Student: A lone phenylalanine stands out in this site, the only aromatic among many acidic and aliphatic residues. It belongs to a HEAT repeat domain-containing protein from unclassified Deltaproteobacteria.

Target: MGQAEVQAFETSLIRDEERAVELAQRLTPEELFPLLTKYAKPVHPFGTRERVLGCLSQSEDERAVELLVTFLTPLATNDELRAQAAAVLADRNCGPVADELFDIIGRDVHRLLQLAPTLIGLSRAGGSRCRATLEGLRADLATLNAMTDAALEELEVIA

Starting binder: SRRDRFFLRAYKARKARLERKAKKFFAKVEASGGKALEDEKTRKEAKMYPIRFKILDLGINRLQ

Predicted complex (target, then binder):
């Protein structure tokens, strides 16, 4: 738990995924989370950010939830990291980050409503690829609707 | 696609973790002879698991 262990952990975030997760378990939350917060930022390489997510996946601390949410929205977060963060977050207590989740949903709904020009463009371009793309979108929206219905069902259960 | 394949792995991993958590939870309920379900918080948790599995299965089914 000394300064040498903290430094070894920081170095491992830069270089070695397997070692980083193991070393993280030897640190207190007060030692761990400043470094996880520092290296979660989009300026850092994919490998470093992936190792941060690995450490967060093993932590039960509520600070993990706040940091995981930061991976969901930035354009600089690629789809792989975003999906990993979402998977880790899915069964956590998100009460502390509810405002951030409301913001994410509002922003994403706004972006979806801006698809109108793209949908018009696809219909005008036509052809089998355009049809397949629109049909895939319709299927994705139907799936999201069913997921939303299930989330509303769960909300009624816990109320 | 590569995106779909990645999300599919994430949903499957999440489902596996949820299965382990559900197994431990319902083992505790069974060990109590069902008395744990007299607690409202415990009843709500018991109802939560099938709903969350439904969400994960919707994602898996869409992506495979």
């Amino acid at each position: 738990m000394g300064q040498a262990e903290v430094q070894a952990f920081e170095t491992s975030l830069i270089r070695d995924e397997e070692r980083a997760v193991e070393l993280a378990q030897r640190l207190t939350p007060e030692e761990l989370f400043p470094l996880l917060t520092k290296y979660a930022k989009p300026v850092h390489p994919f490998g470093t950010r992936e190792r941060v997510l690995g450490c967060l996946s093993q932590s039960e601390d509520e600070r993990a939830v706040e940091l995981l949410v930061t991976f969901l929205t930035p354009l600089a977060t690629n789809d792989e990291l975003r999906a990993q963060a979402a998977a880790v977050l899915a069964d956590r207590n998100c009460g502390p980050v509810a405002d951030e989740l409301f913001d994410i949903i509002g922003r994403d709904v706004h972006r979806l409503l801006q698809l109108a020009p793209t949908l018009i463009g696809l219909s005008r371009a036509g052809g089998s690829r355009c049809r397949a793309t629109l049909e895939g979108l319709r299927a994705d929206l139907a799936t999201l609707n069913a997921m939303t219905d299930a989330a509303l069902e769960e909300l009624e259960v816990i109320a | 696609s590569r995106r779909d394949r990645f999300f599919l792995r994430a949903y499957k991993a999440r489902k596996a973790r949820l299965e382990r958590k559900a197994k431990k939870f319902f083992a505790k309920v069974e060990a109590s002879g069902g008395k744990a379900l007299e607690d409202e918080k415990t009843r709500k948790e018991a109802k939560m698991y099938p709903i969350r599995f439904k969400i994960l299965d919707l994602g898996i089914n869409r992506l495979q």

Tutor: That is the target's F46, and the design facing the site is a two-helix minibinder. All structures and binding effects here are computed estimates, untested by experiment. Each mutant is compared with the baseline, the best design so far.

Student: What does R14M do in the binder's first helix?

Tutor: The calculation shows no real preference, so the baseline stays. Arginine forms a salt bridge with target D91, while methionine only rests against it. The bridge seems dispensable, though new contacts elsewhere may compensate.

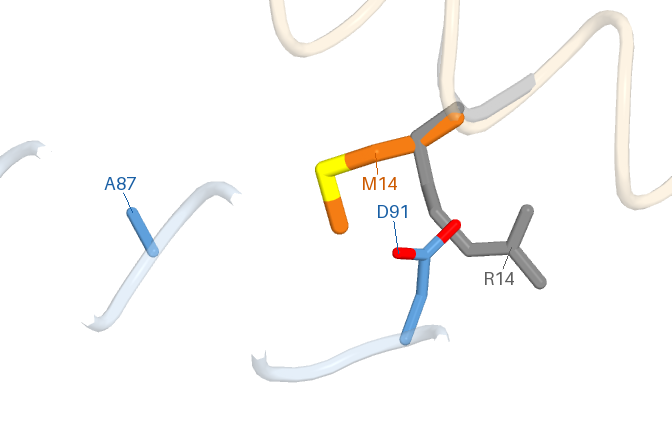
R14M near target A87 and D91, with the old side chain gray, the new one orange and target residues blue. These views use one predicted model apiece and draw its polar contacts as dashes; only those that persist from model to model count as bonds in the text.

Student: And I51P, in the second helix?

Tutor: It ties in silico and is not kept. Proline retains isoleucine's contacts with target A150 and E154 but loses E153. Proline usually strains a helix, and the contacts don't explain why it is tolerated.

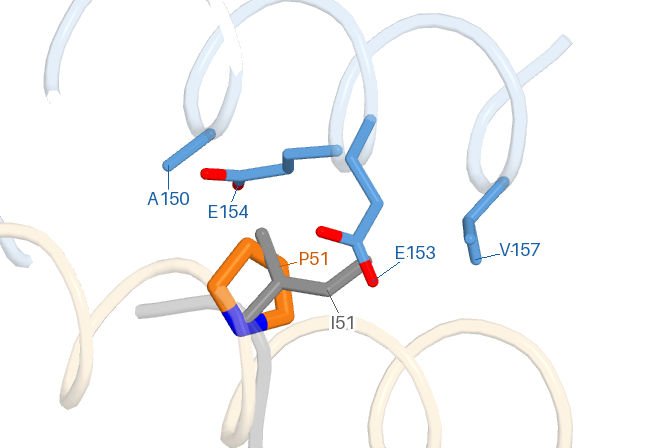
I51P with target A150, E153, E154 and V157.

Student: How does M48Q fare?

Tutor: It outperforms by a wide margin in silico and becomes the baseline. Methionine only grazes target E154, whereas glutamine hydrogen-bonds to it and lies against both it and I158. That fuller engagement probably helps, as may a new salt bridge from binder R17 to target D91.

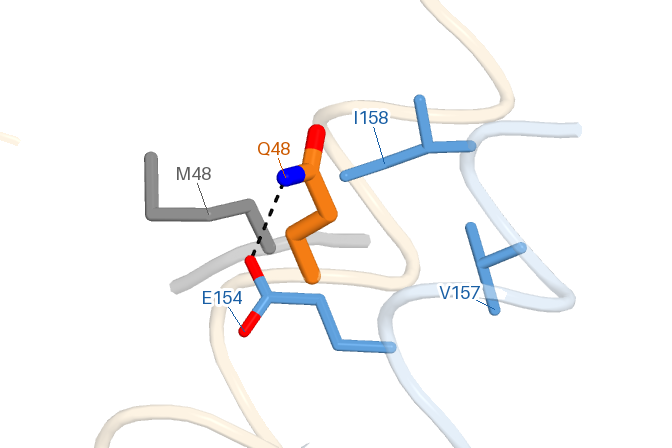
M48Q beside target E154, V157 and I158.

Student: What about A10V?

Tutor: The calculation favors it, and it carries forward. Alanine has no lasting contact in the first helix, but valine reaches target A87 and V88, plausibly filling a small hydrophobic gap. Binder R2 also picks up target F46 and E50, while binder R3 leaves target D79.

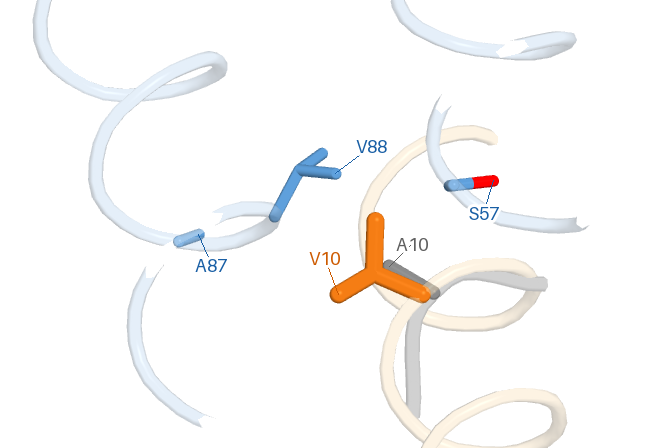
A10V near target S57, A87 and V88.

Student: What happens with R2K?

Tutor: It underperforms in silico and is dropped. Near the binder's N-terminus, arginine lies against target F46 and forms salt bridges with E50 and E80. Lysine holds none of these, suggesting that arginine's reach and flat guanidinium group matter beyond charge.

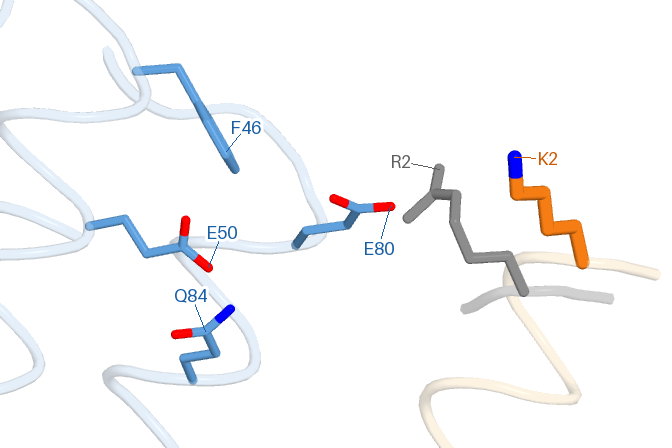
R2K with target F46, E50, E80 and Q84.

Student: And R62N, at the other end?

Tutor: It is strongly disfavored by the calculation. Arginine hydrogen-bonds to the backbone of target G136, touches A139 and T143, and pairs with D140. Asparagine hydrogen-bonds to D140 and T143 but gives up the salt bridge, G136 and A139, apparently a poor trade. R62 stays.

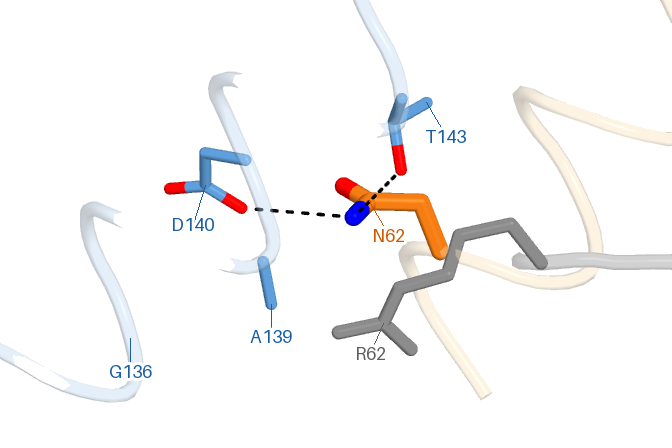
R62N among target G136, A139, D140 and T143.

Student: What does R3Q change?

Tutor: The calculation rates it about even, leaving the baseline in place. The salt bridge to target E80 becomes a simple contact, and binder R9 gains a bridge to target E18. Charge at position 3 appears optional.

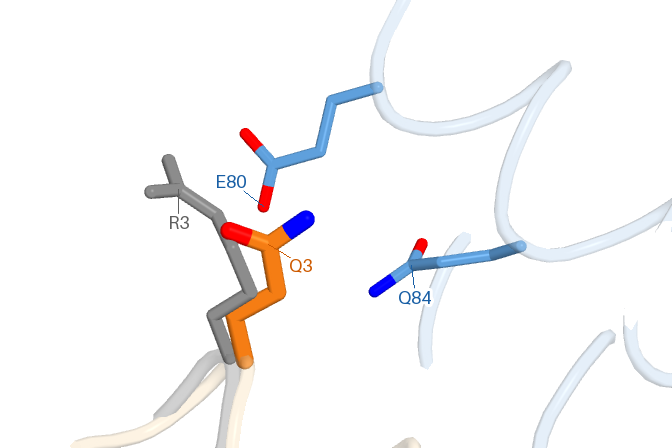
R3Q beside target E80 and Q84.

Student: How do F6Q and L58Y do together?

Tutor: The pair underperforms heavily in silico and is discarded. Binder F6 nestles among target E50, L53, Q84 and V88, whereas glutamine touches only E80. In the second helix, tyrosine keeps leucine's contacts with target A146 and M147. Lost aromatic packing is a plausible cause, but the two swaps can't be separated.

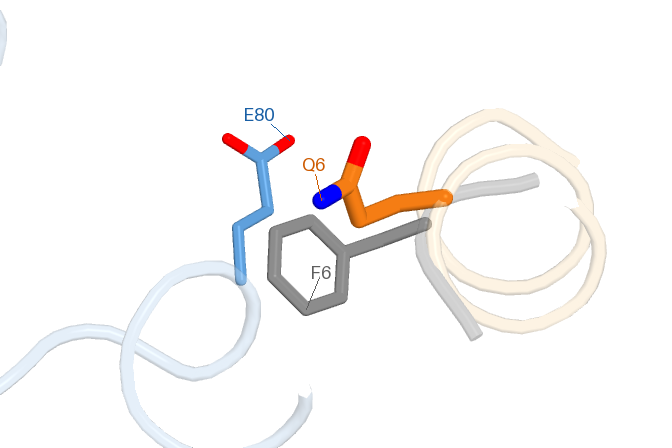
F6Q with target E80.

Student: And R17I with L58W?

Tutor: The calculation strongly disfavors this mutant, so neither swap is kept. Binder R17 bonds to the backbone of target S57 and pairs with D91, despite the like charge of R92 nearby. Isoleucine just touches E60. Tryptophan keeps target M147 but trades A146 for T143. Lost polar bonds or added bulk could be responsible.

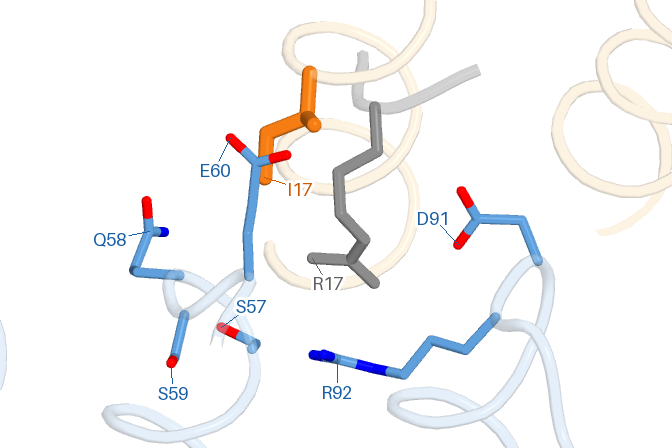
R17I near target S57, Q58, S59, E60, D91 and R92.

Student: What comes of Q48L?

Tutor: It is level with the baseline in silico, so glutamine remains. Leucine loses the hydrogen bond to target E154, but still touches E154 and I158 and adds V157. Covering this patch, which methionine hardly does, may matter more than the bond itself.

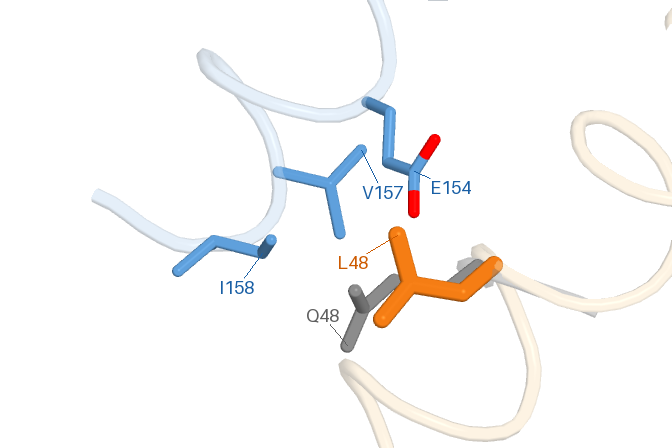
Q48L beside target E154, V157 and I158.

Student: And R3N?

Tutor: It is disfavored by the calculation and set aside. Asparagine touches target E80 without arginine's salt bridge, but so does the tolerated glutamine, so that loss doesn't explain it. Asparagine's shorter reach or poorer helix propensity might.

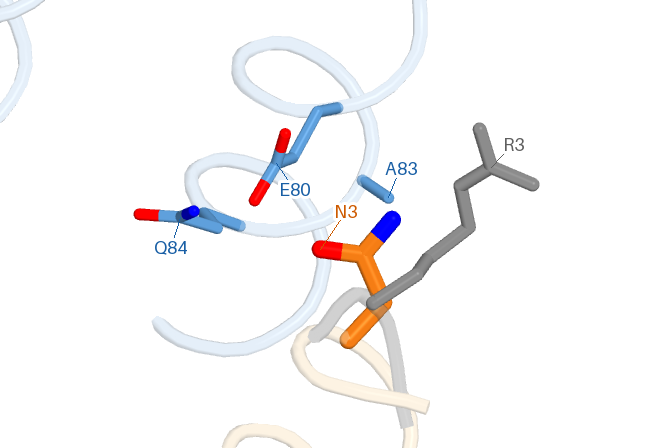
R3N with target E80, A83 and Q84.

Student: What about F7Y with K54R?

Tutor: Together they outperform in silico and form the new baseline. Tyrosine keeps phenylalanine's contacts with target Q84 and A87. In the second helix, lysine only brushes target A150, while arginine forms a salt bridge with E153. Binder Y11 also meets target M147. The bridge is a tempting explanation, but neither swap appears alone.

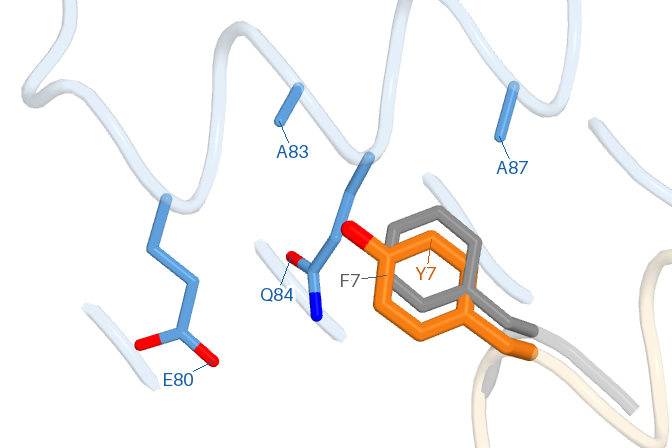
F7Y near target E80, A83, Q84 and A87.

Student: How does S1M with V10L compare?

Tutor: This mutant underperforms in silico and goes no further. Neither residue at position 1 holds onto the target, and leucine touches target A87 and V88 just as valine does. Binder F6, Y11 and R17 each lose a contact, so leucine's bulk may nudge the helix, though S1M could contribute.

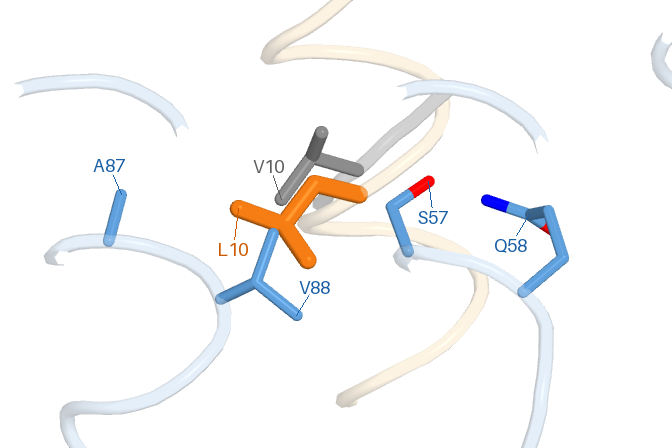
V10L with target S57, Q58, A87 and V88.

Student: And R62K?

Tutor: The calculation disfavors it by a large margin, and arginine stays. Lysine preserves the salt bridge with target D140 but loses A139, T143 and the backbone bond to G136. Taken with asparagine's result, this suggests the spot needs arginine's combination of charge, length and hydrogen-bond donors.

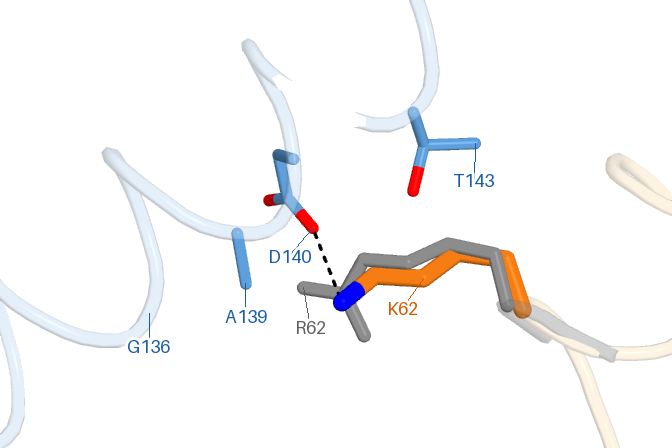
R62K among target G136, A139, D140 and T143.

Student: What do K44R and R52I do?

Tutor: They underperform badly in silico and are left behind. Binder K44 hydrogen-bonds to the backbone of target I158 and A159, while arginine keeps only the contacts with V157 and I158. At position 52, isoleucine touches target E154 but cannot replace the salt bridge. Either loss, or both, could account for the drop.

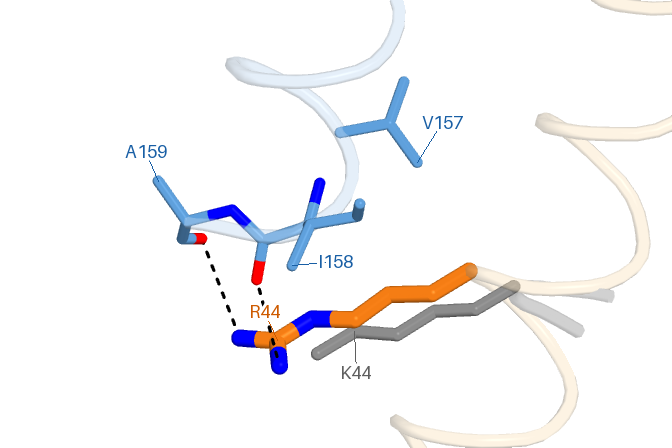
K44R beside target V157, I158 and A159.

Student: What about A13K?

Tutor: It is sharply disfavored by the calculation, so alanine remains. Alanine lightly touches target S57 and Q58, and lysine finds no stable partner. Binder R2, R3 and F6 lose contacts too, hinting that a long side chain here unsettles the first helix's fit.

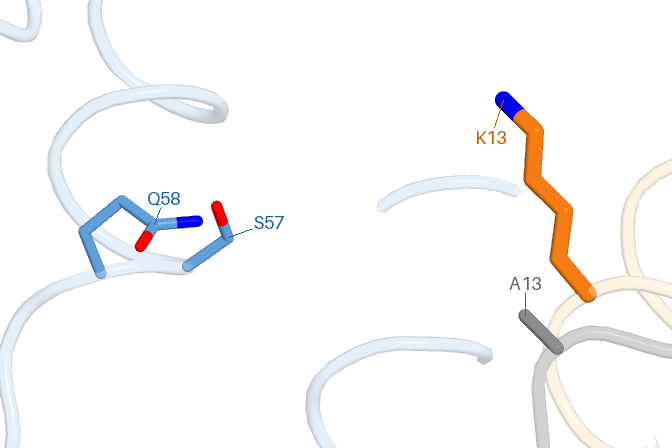
A13K near target S57 and Q58.

Student: And R14Y?

Tutor: In silico it underperforms greatly and is not adopted. Arginine in this baseline just leans on target D91. Tyrosine adds A87 and A90, but the binder shifts, with its R2 and F6 losing target E50. Since flexible methionine is tolerated in the starting design, the rigid ring is a likelier culprit than the missing charge.

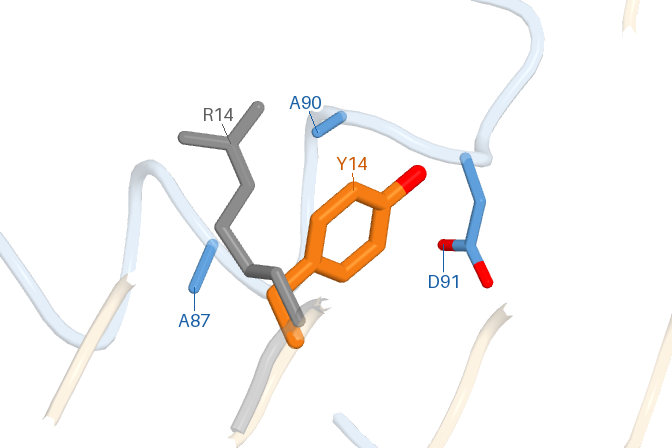
R14Y with target A87, A90 and D91.

Student: How does F6I fare?

Tutor: The calculation disfavors it, and the baseline holds. Isoleucine gives up phenylalanine's contacts with target E50, L53, Q84 and V88, touching only E80 as the binder moves. Glutamine shows the same pattern, so the ring's size and shape probably matter beyond hydrophobicity.

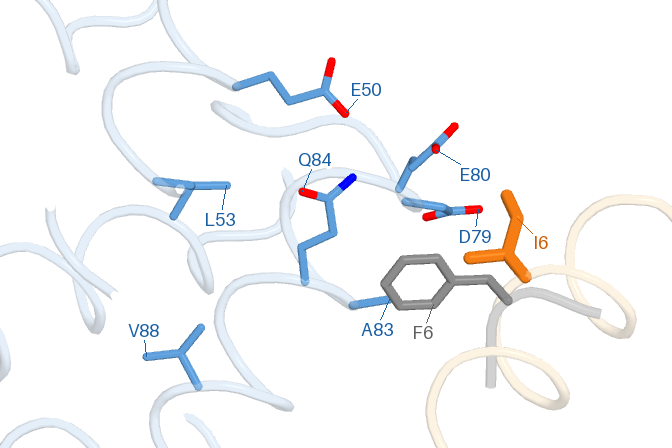
F6I with target E50, L53, D79, E80, A83, Q84 and V88.

Student: Which design comes out best overall?

Tutor: The one carrying M48Q, A10V, F7Y and K54R. It far outperforms the start in silico, and its interface is predicted with confidence.

Final binder: SRRDRFYLRVYKARKARLERKAKKFFAKVEASGGKALEDEKTRKEAKQYPIRFRILDLGINRLQ

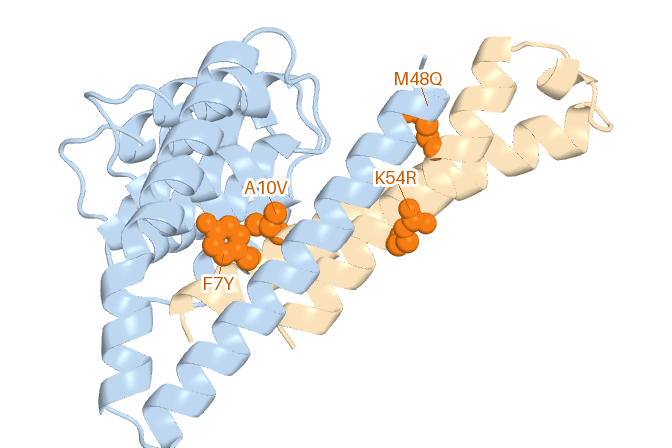
The final complex, with the target pale blue, the binder pale orange and side chains that differ from the start as orange spheres.

Student: So what does this target want from a binder?

Tutor: The predictions favor arginines at its acidic patches, with closely fitted hydrophobic residues between them. In the first helix, that means R2 against target F46, E50 and E80, the F6 ring against L53 and V88, valine at 10 against A87 and V88, and a small residue at 13. Position 3 accepts arginine or glutamine.

In the second helix, they favor R62 reaching target G136 and D140, and glutamine or leucine at 48 covering E154 and I158. Y7, R17, K44, R52, R54 and L58 are worth retaining, though their evidence comes from paired swaps.

The calculations argue against lysine at 2, 13 or 62, asparagine at 3 or 62, isoleucine at 6 and tyrosine at 14. Keeping the same charge or adding contacts is not enough when the modeled fit suffers.